# Shaping a nanobody against a Veillonella Holliday junction resolvase

The starting design is a nanobody modelled across a helix of the target, a Holliday junction resolvase from Veillonella. All structures and binding effects here are computed, and only experiments could confirm them.

Target sequence: MIKIKLDLEYPSLNEYIQAERSNRYKGAKLKKDYTEATQLMVARYRGAVKSKADIHFEWHTSRRVDPDNLDFARKFILDGLVRAGVLIDDNQAYIGRLSSEVVKDKQGYVIVMIKEQGYDVK

Starting nanobody: QVQLVESGGGLVQPGGSLRLSCAASGFTFGDYGMNWYRQVPGQGLEWVTSILSSGITGYADSVKGRFTVSRDNPKSTVSLQMNSLKPEDTGVYYCMALSVDTPGEEHWGQGTQVTVSS

Numbering is sequential along each chain, not by an antibody scheme. All three CDR loops meet the target helix between Lys32 and Leu40, and CDR3 also reaches the target's Arg46 and Arg83. Framework residues touch the target's Asp7, Met41 and Arg44. Each trial alters the nanobody and is compared with the running best, initially this design.

## The three CDR loops

Trial 1. Ser99 in CDR3 only grazes the target's Gln39. How does S99L affect the bound state?

Result: It is predicted to be greatly destabilised. No reliable pose emerges, and so slight an original contact does not explain the loss.

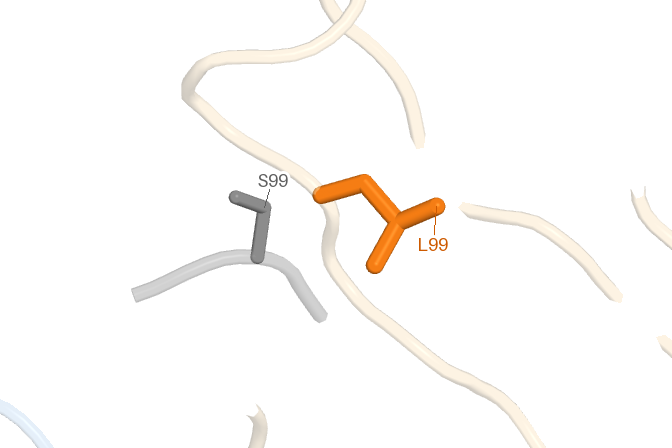
S99L is overlaid on the earlier pose, with the old side chain gray and the new one orange; target residues, blue in these close-ups, are too distant to appear. Here and below, any dashes link polar atoms that lie close in one sampled model; the text follows the consensus of the predictions, so the two can differ.

Trial 2. Ser54 in CDR2 hydrogen-bonds to the target's Asp33. Is binding lower or higher after S54K?

Result: Far lower, by prediction, with no dependable pose. Lysine might seem a good partner for aspartate, but its long, positive side chain may suit a spot near the target's Lys29 and Lys32 poorly.

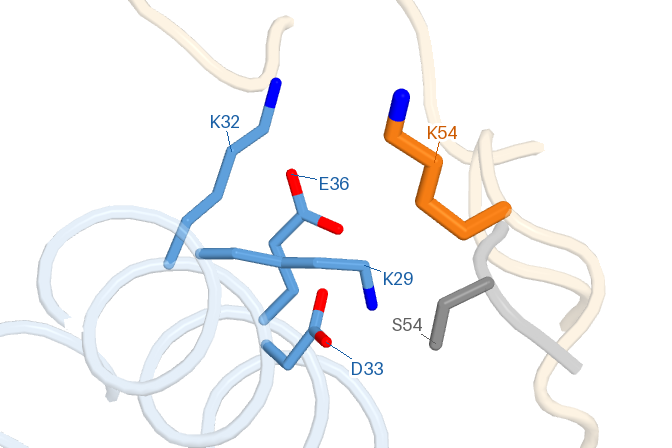
S54K is shown with the target's Lys29, Lys32, Asp33 and Glu36.

Trial 3. Asn35 in CDR1 rests against the target's Leu40 and hydrogen-bonds to its backbone. Does N35F retain less affinity than the running best?

Result: Yes, much less is predicted, and the binder cannot be placed with confidence. Phenylalanine cannot make that hydrogen bond, and its ring probably crowds the helix.

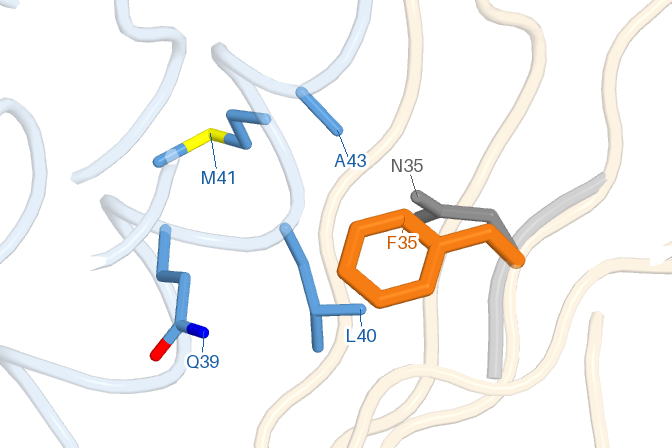
N35F is overlaid on the earlier pose beside the target's Gln39, Leu40, Met41 and Ala43.

Trial 4. Pro103 in CDR3 lies against the target's Arg83. What is the call on P103G: keep, cut or indifferent?

Result: Cut; predicted binding worsens sharply and the pose becomes uncertain. Glycine removes the ring that met the arginine and may leave the loop too flexible.

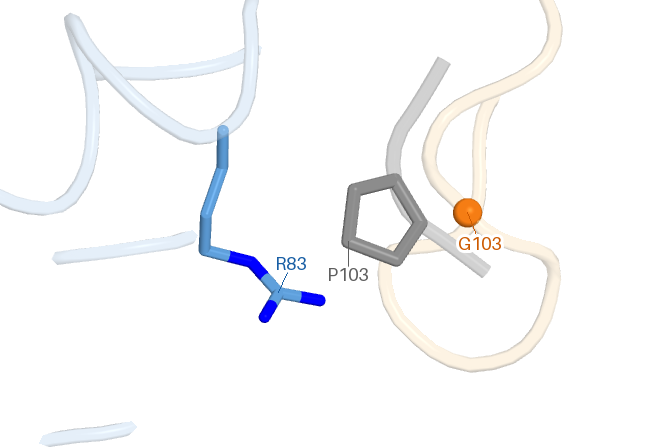
P103G is overlaid on the earlier pose beside the target's Arg83.

Trial 5. Leu98 in CDR3 presses against the target's Gln39 and Leu40. How would you describe the impact of L98V on the bound state?

Result: It is greatly stabilised in the model, and this variant becomes the running best. Valine keeps both contacts. The binder's Leu45 now packs against the target's Arg44 and makes a backbone hydrogen bond to it, while the binder's Met96 meets the target's Ala43. A shorter hydrophobic side chain plausibly lets this face settle closer.

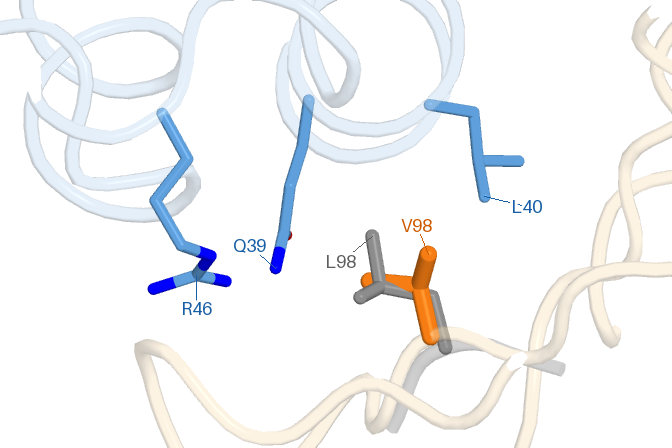
L98V is shown with the target's Gln39, Leu40 and Arg46.

## Along the target helix

Trial 6. Leu52 in CDR2 covers the target's Asp33, Glu36, Ala37 and Leu40, while Glu106 in CDR3 forms a salt bridge with the target's Arg46. Is binding lower or higher after L52N/E106A?

Result: Neither; it is predicted to be essentially the same, so the running best stands. Asn52 hydrogen-bonds to the Asp33 backbone and still touches Ala37, whereas Ala106 makes no lasting contact. New hydrogen bonds, including one from the binder's Ser54 to Asp33, may offset the losses.

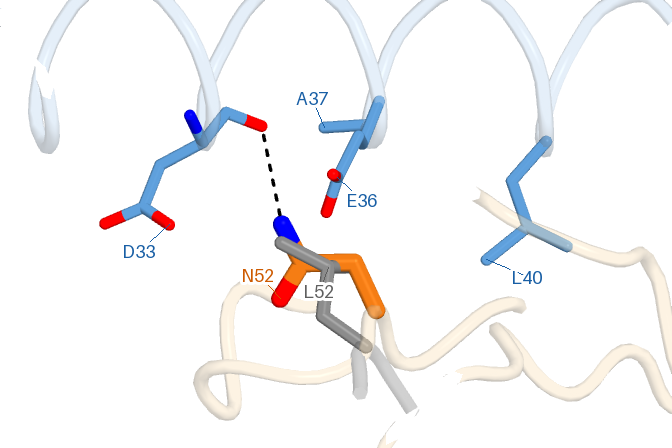
L52N is shown with the target's Asp33, Glu36, Ala37 and Leu40.

Trial 7. The binder's Val98 touches the target's Gln39 and Leu40, and Ser99 now makes a backbone hydrogen bond to Gln39. Does V98L/S99G retain less affinity than the running best?

Result: Yes, less is predicted, and the pair is dropped. Leu98 touches the same residues, but Gly99 loses the hydrogen bond and the binder's Met96 leaves the target's Ala43. This fits the earlier preference for valine, though glycine may contribute.

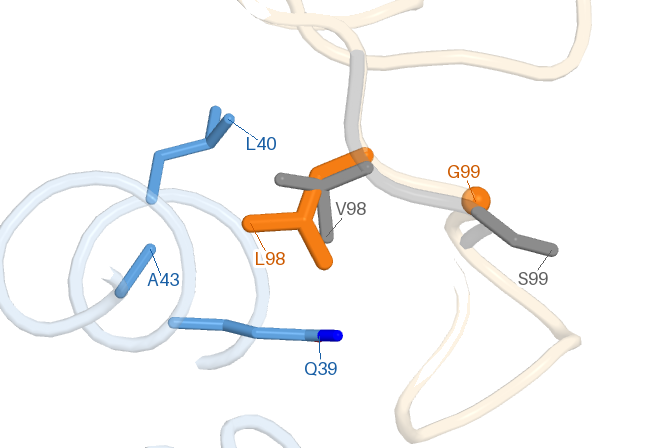
V98L/S99G is shown with the target's Gln39, Leu40 and Ala43.

Trial 8. Ser54 in CDR2 now only brushes the target's Lys29 and Asp33, and Thr102 in CDR3 has no stable contact. Should we keep S54Q/T102Q, cut it or be indifferent?

Result: Cut; computed binding worsens. Gln54 merely skims the target's Lys32, Asp33 and Glu36, and Gln102 finds no partner. Position 54 may disfavor long side chains, but this pair cannot establish that.

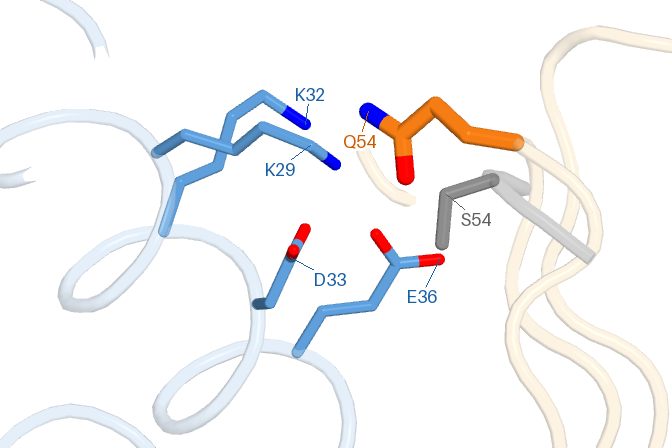
S54Q is shown with the target's Lys29, Lys32, Asp33 and Glu36.

Trial 9. Asn35 in CDR1 still packs against the target's Leu40 and bonds to its backbone. What does N35Y do to the bound state?

Result: The model strongly destabilises it and finds no trustworthy pose. Tyrosine can donate a hydrogen bond, but from much farther out than asparagine. As with phenylalanine, the ring is probably too large.

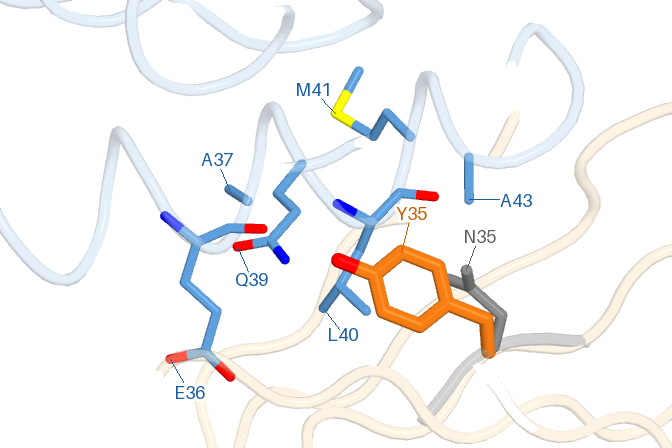
N35Y is overlaid on the earlier pose beside the target's Glu36, Ala37, Gln39, Leu40, Met41 and Ala43.

Trial 10. Gly33 in CDR1 lightly touches the target's Glu36 and Leu40. Does G33L lower or raise binding?

Result: Predicted binding is far lower, with no convincing pose. Glycine probably lets the loop approach the helix more closely than leucine allows.

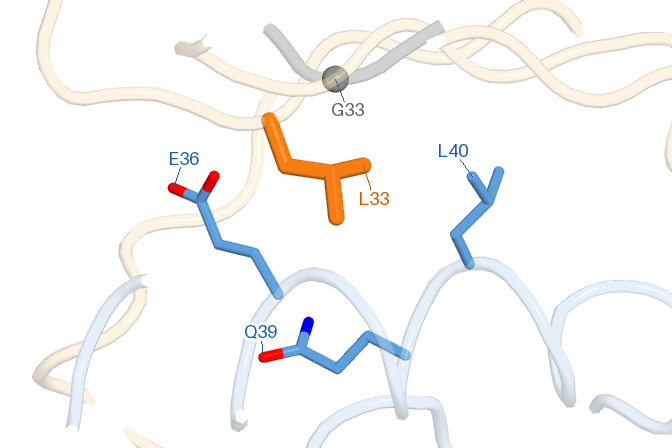
G33L is shown with the target's Glu36, Gln39 and Leu40.

Trial 11. Ser53 in CDR2 hydrogen-bonds to the target's Glu36 through both backbone and side chain. Does S53T retain less affinity than the running best?

Result: No, it is predicted to hold more, and it becomes the running best. Threonine preserves both bonds and adds packing against Glu36, presumably through its extra methyl group. The framework's Trp108 also gains contact with the target's Arg44.

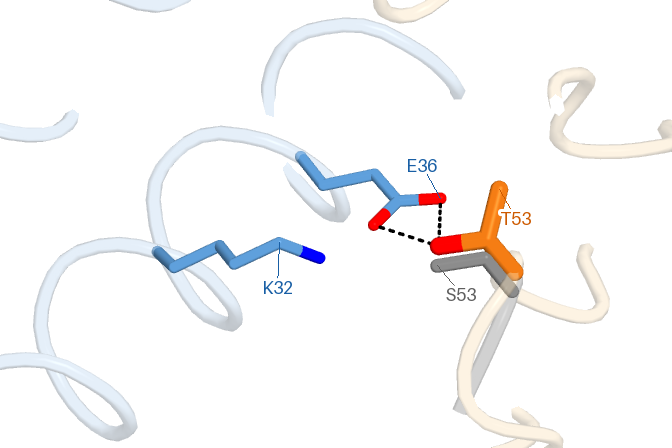
S53T is shown with the target's Lys32 and Glu36.

## CDR3 and the target's arginines

Trial 12. The binder's Ser99 bonds to the target's Gln39 through its backbone. Is S99H one to keep, cut or regard indifferently?

Result: Indifferent; predicted binding is flat, and serine stays. Histidine keeps the backbone bond, and a salt bridge appears between the binder's Asp101 and the target's Arg83, without net benefit. Since histidine is tolerated, size alone seems not to explain the earlier leucine result.

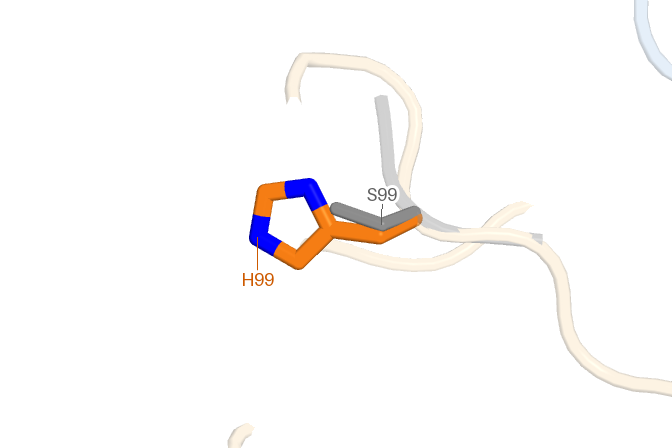
S99H is shown with no target residue close enough to draw.

Trial 13. Thr102 in CDR3 makes no persistent target contact. How does the bound state respond to T102V?

Result: It is essentially unaltered in the model, so threonine remains. Valine finds no partner either, and exchanging a hydroxyl for a methyl probably matters little away from the target.

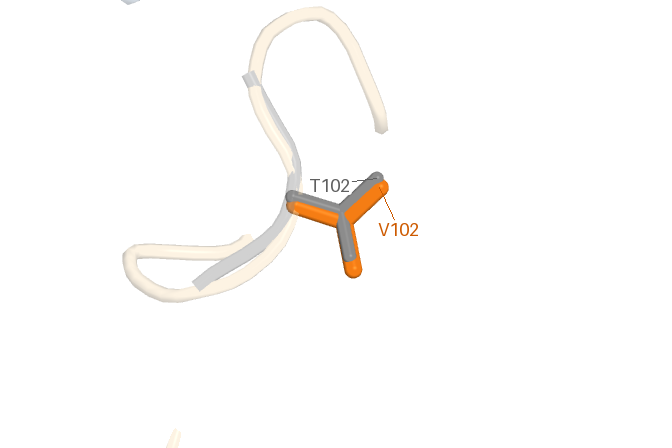
T102V is shown with no target residue near enough to appear.

Trial 14. Gly58 in CDR2 has no lasting contact, and Glu106 in CDR3 now simply rests against the target's Arg46. Is binding lower or higher after G58S/E106P?

Result: Higher, by prediction, and both substitutions enter the running best. Ser58 still has no partner, and Pro106 only grazes the target's Ala43 and Arg46. Elsewhere, the binder's Leu52, Met96 and Val98 gain packing against the target's Leu40, Arg44 and Ala43, respectively. Val98 lets go of the target's Gln39, and the framework's Tyr37 loses two hydrogen bonds. The benefit may come from altered loop shape, but neither substitution can be credited alone.

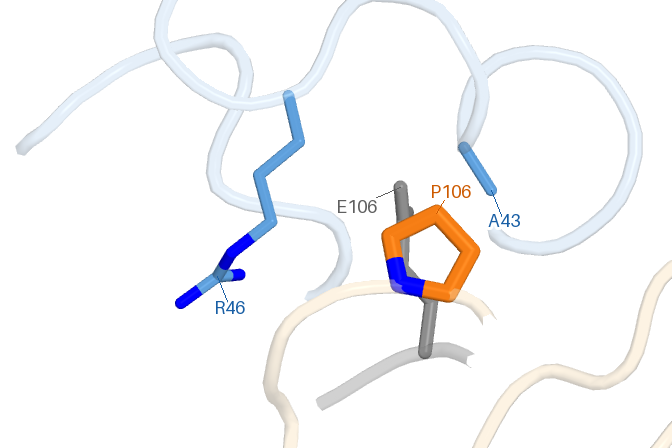
E106P is shown with the target's Ala43 and Arg46.

Trial 15. The binder's Ser99 retains its backbone bond to the target's Gln39. Does S99D hold less affinity than the running best?

Result: No, about the same is expected, and serine stays. Aspartate only brushes Gln39, suggesting that this bond is dispensable here.

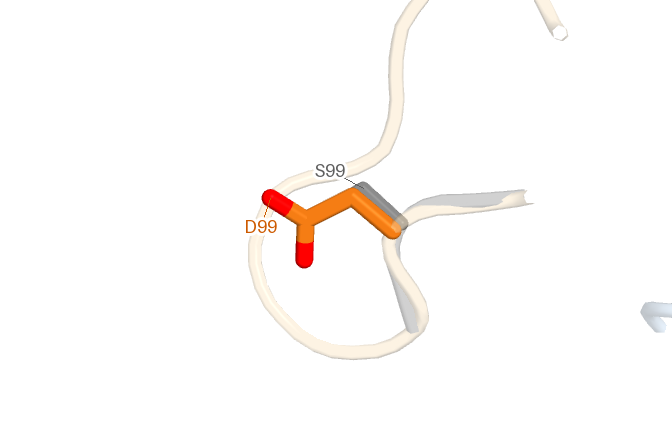
S99D is shown with no target residue within drawing range.

Trial 16. In CDR3, Val98 packs against the target's Leu40 and Ala43, while Glu105 skims the target's Arg46. What is the call on V98T/E105I: keep, cut or indifferent?

Result: Cut; modelled binding worsens. Thr98 hardly reaches Leu40, and Ile105 remains marginal. Among other losses, the binder's Met96 leaves the target's Arg44 and its Asp101 loses a salt bridge to the target's Arg83. A hydroxyl may suit the hydrophobic patch poorly, although either substitution could be responsible.

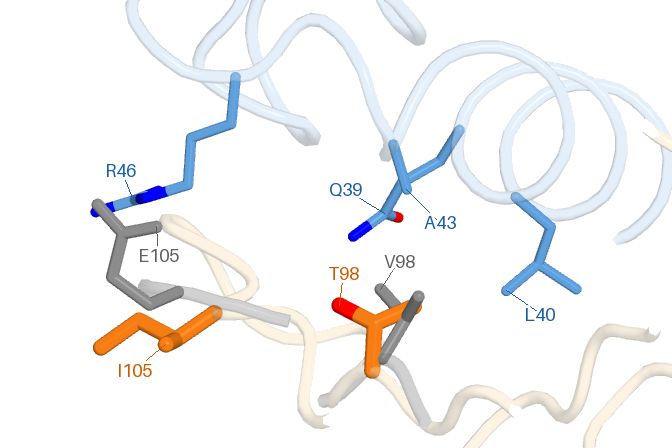
V98T/E105I is shown with the target's Gln39, Leu40, Ala43 and Arg46.

Trial 17. Asp101 in CDR3 forms a salt bridge with the target's Arg83. What impact does D101L have on the bound state?

Result: It is predicted to be about as stable, so aspartate remains. Leucine only grazes Arg83. The bridge may be worth little because water competes for charged groups.

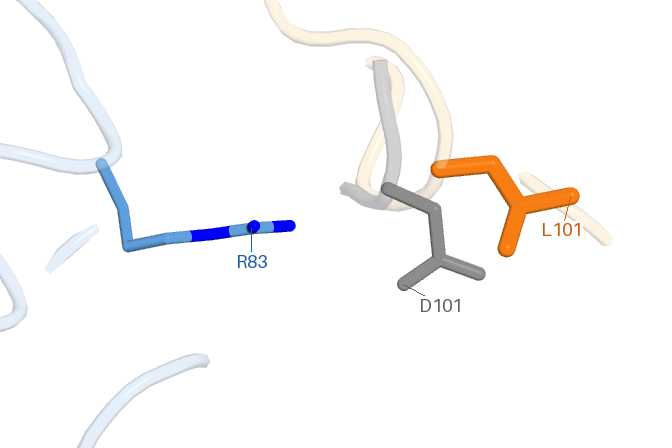
D101L is shown with the target's Arg83.

Trial 18. Gly104 in CDR3 makes a backbone hydrogen bond to the target's Arg46. Is binding lower or higher after G104N?

Result: Neither; computed binding is essentially unchanged, and glycine stays. Asparagine makes only a glancing contact with Arg46, so that bond appears to add little.

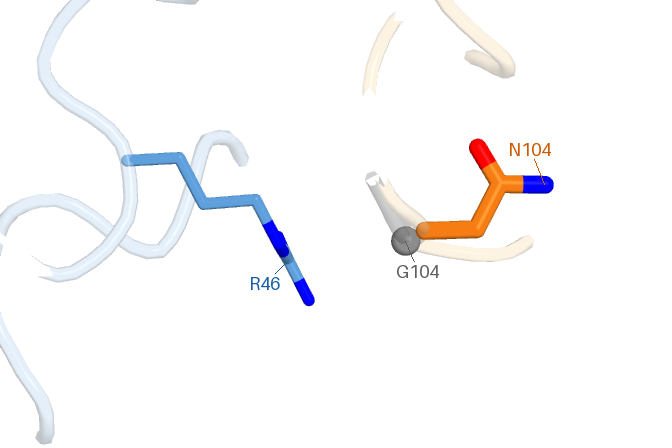
G104N is shown with the target's Arg46.

## The whole interface

The overall best comes from trial 14 and carries S53T/G58S/L98V/E106P. It is predicted to bind far better than the starting design, with a confidently modelled interface.

Final nanobody: QVQLVESGGGLVQPGGSLRLSCAASGFTFGDYGMNWYRQVPGQGLEWVTSILTSGITSYADSVKGRFTVSRDNPKSTVSLQMNSLKPEDTGVYYCMAVSVDTPGEPHWGQGTQVTVSS

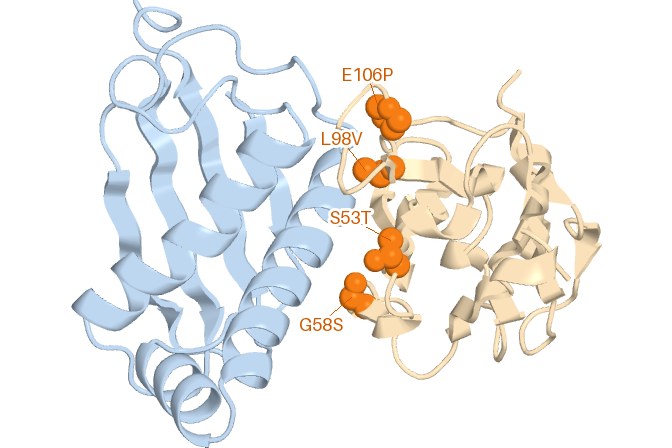
The final complex shows the target in pale blue and the binder in pale orange, with side chains that differ from the start as orange spheres.

The predictions favor a close fit along the target helix from Glu36 to Ala43. Around the target's Leu40, they favor compact binder residues: hydrophobic valine at 98, asparagine at 35 to bond with the helix backbone, and glycine at 33. Threonine at binder position 53 offers the target's Glu36 both hydrogen bonds and packing. The binder's Tyr37, Leu45, Met96 and Trp108 gather around the target's Arg44, though none is tested directly. Ser58 and Pro106 are favored as a pair.

Salt bridges to the target's Arg46 and Arg83 appear optional, and binder positions 102 and 104 tolerate the single substitutions tried. The predictions advise against aromatic rings at binder position 35, leucine at 33, lysine at 54 and, at least in the starting design, leucine at 99 or glycine in place of Pro103.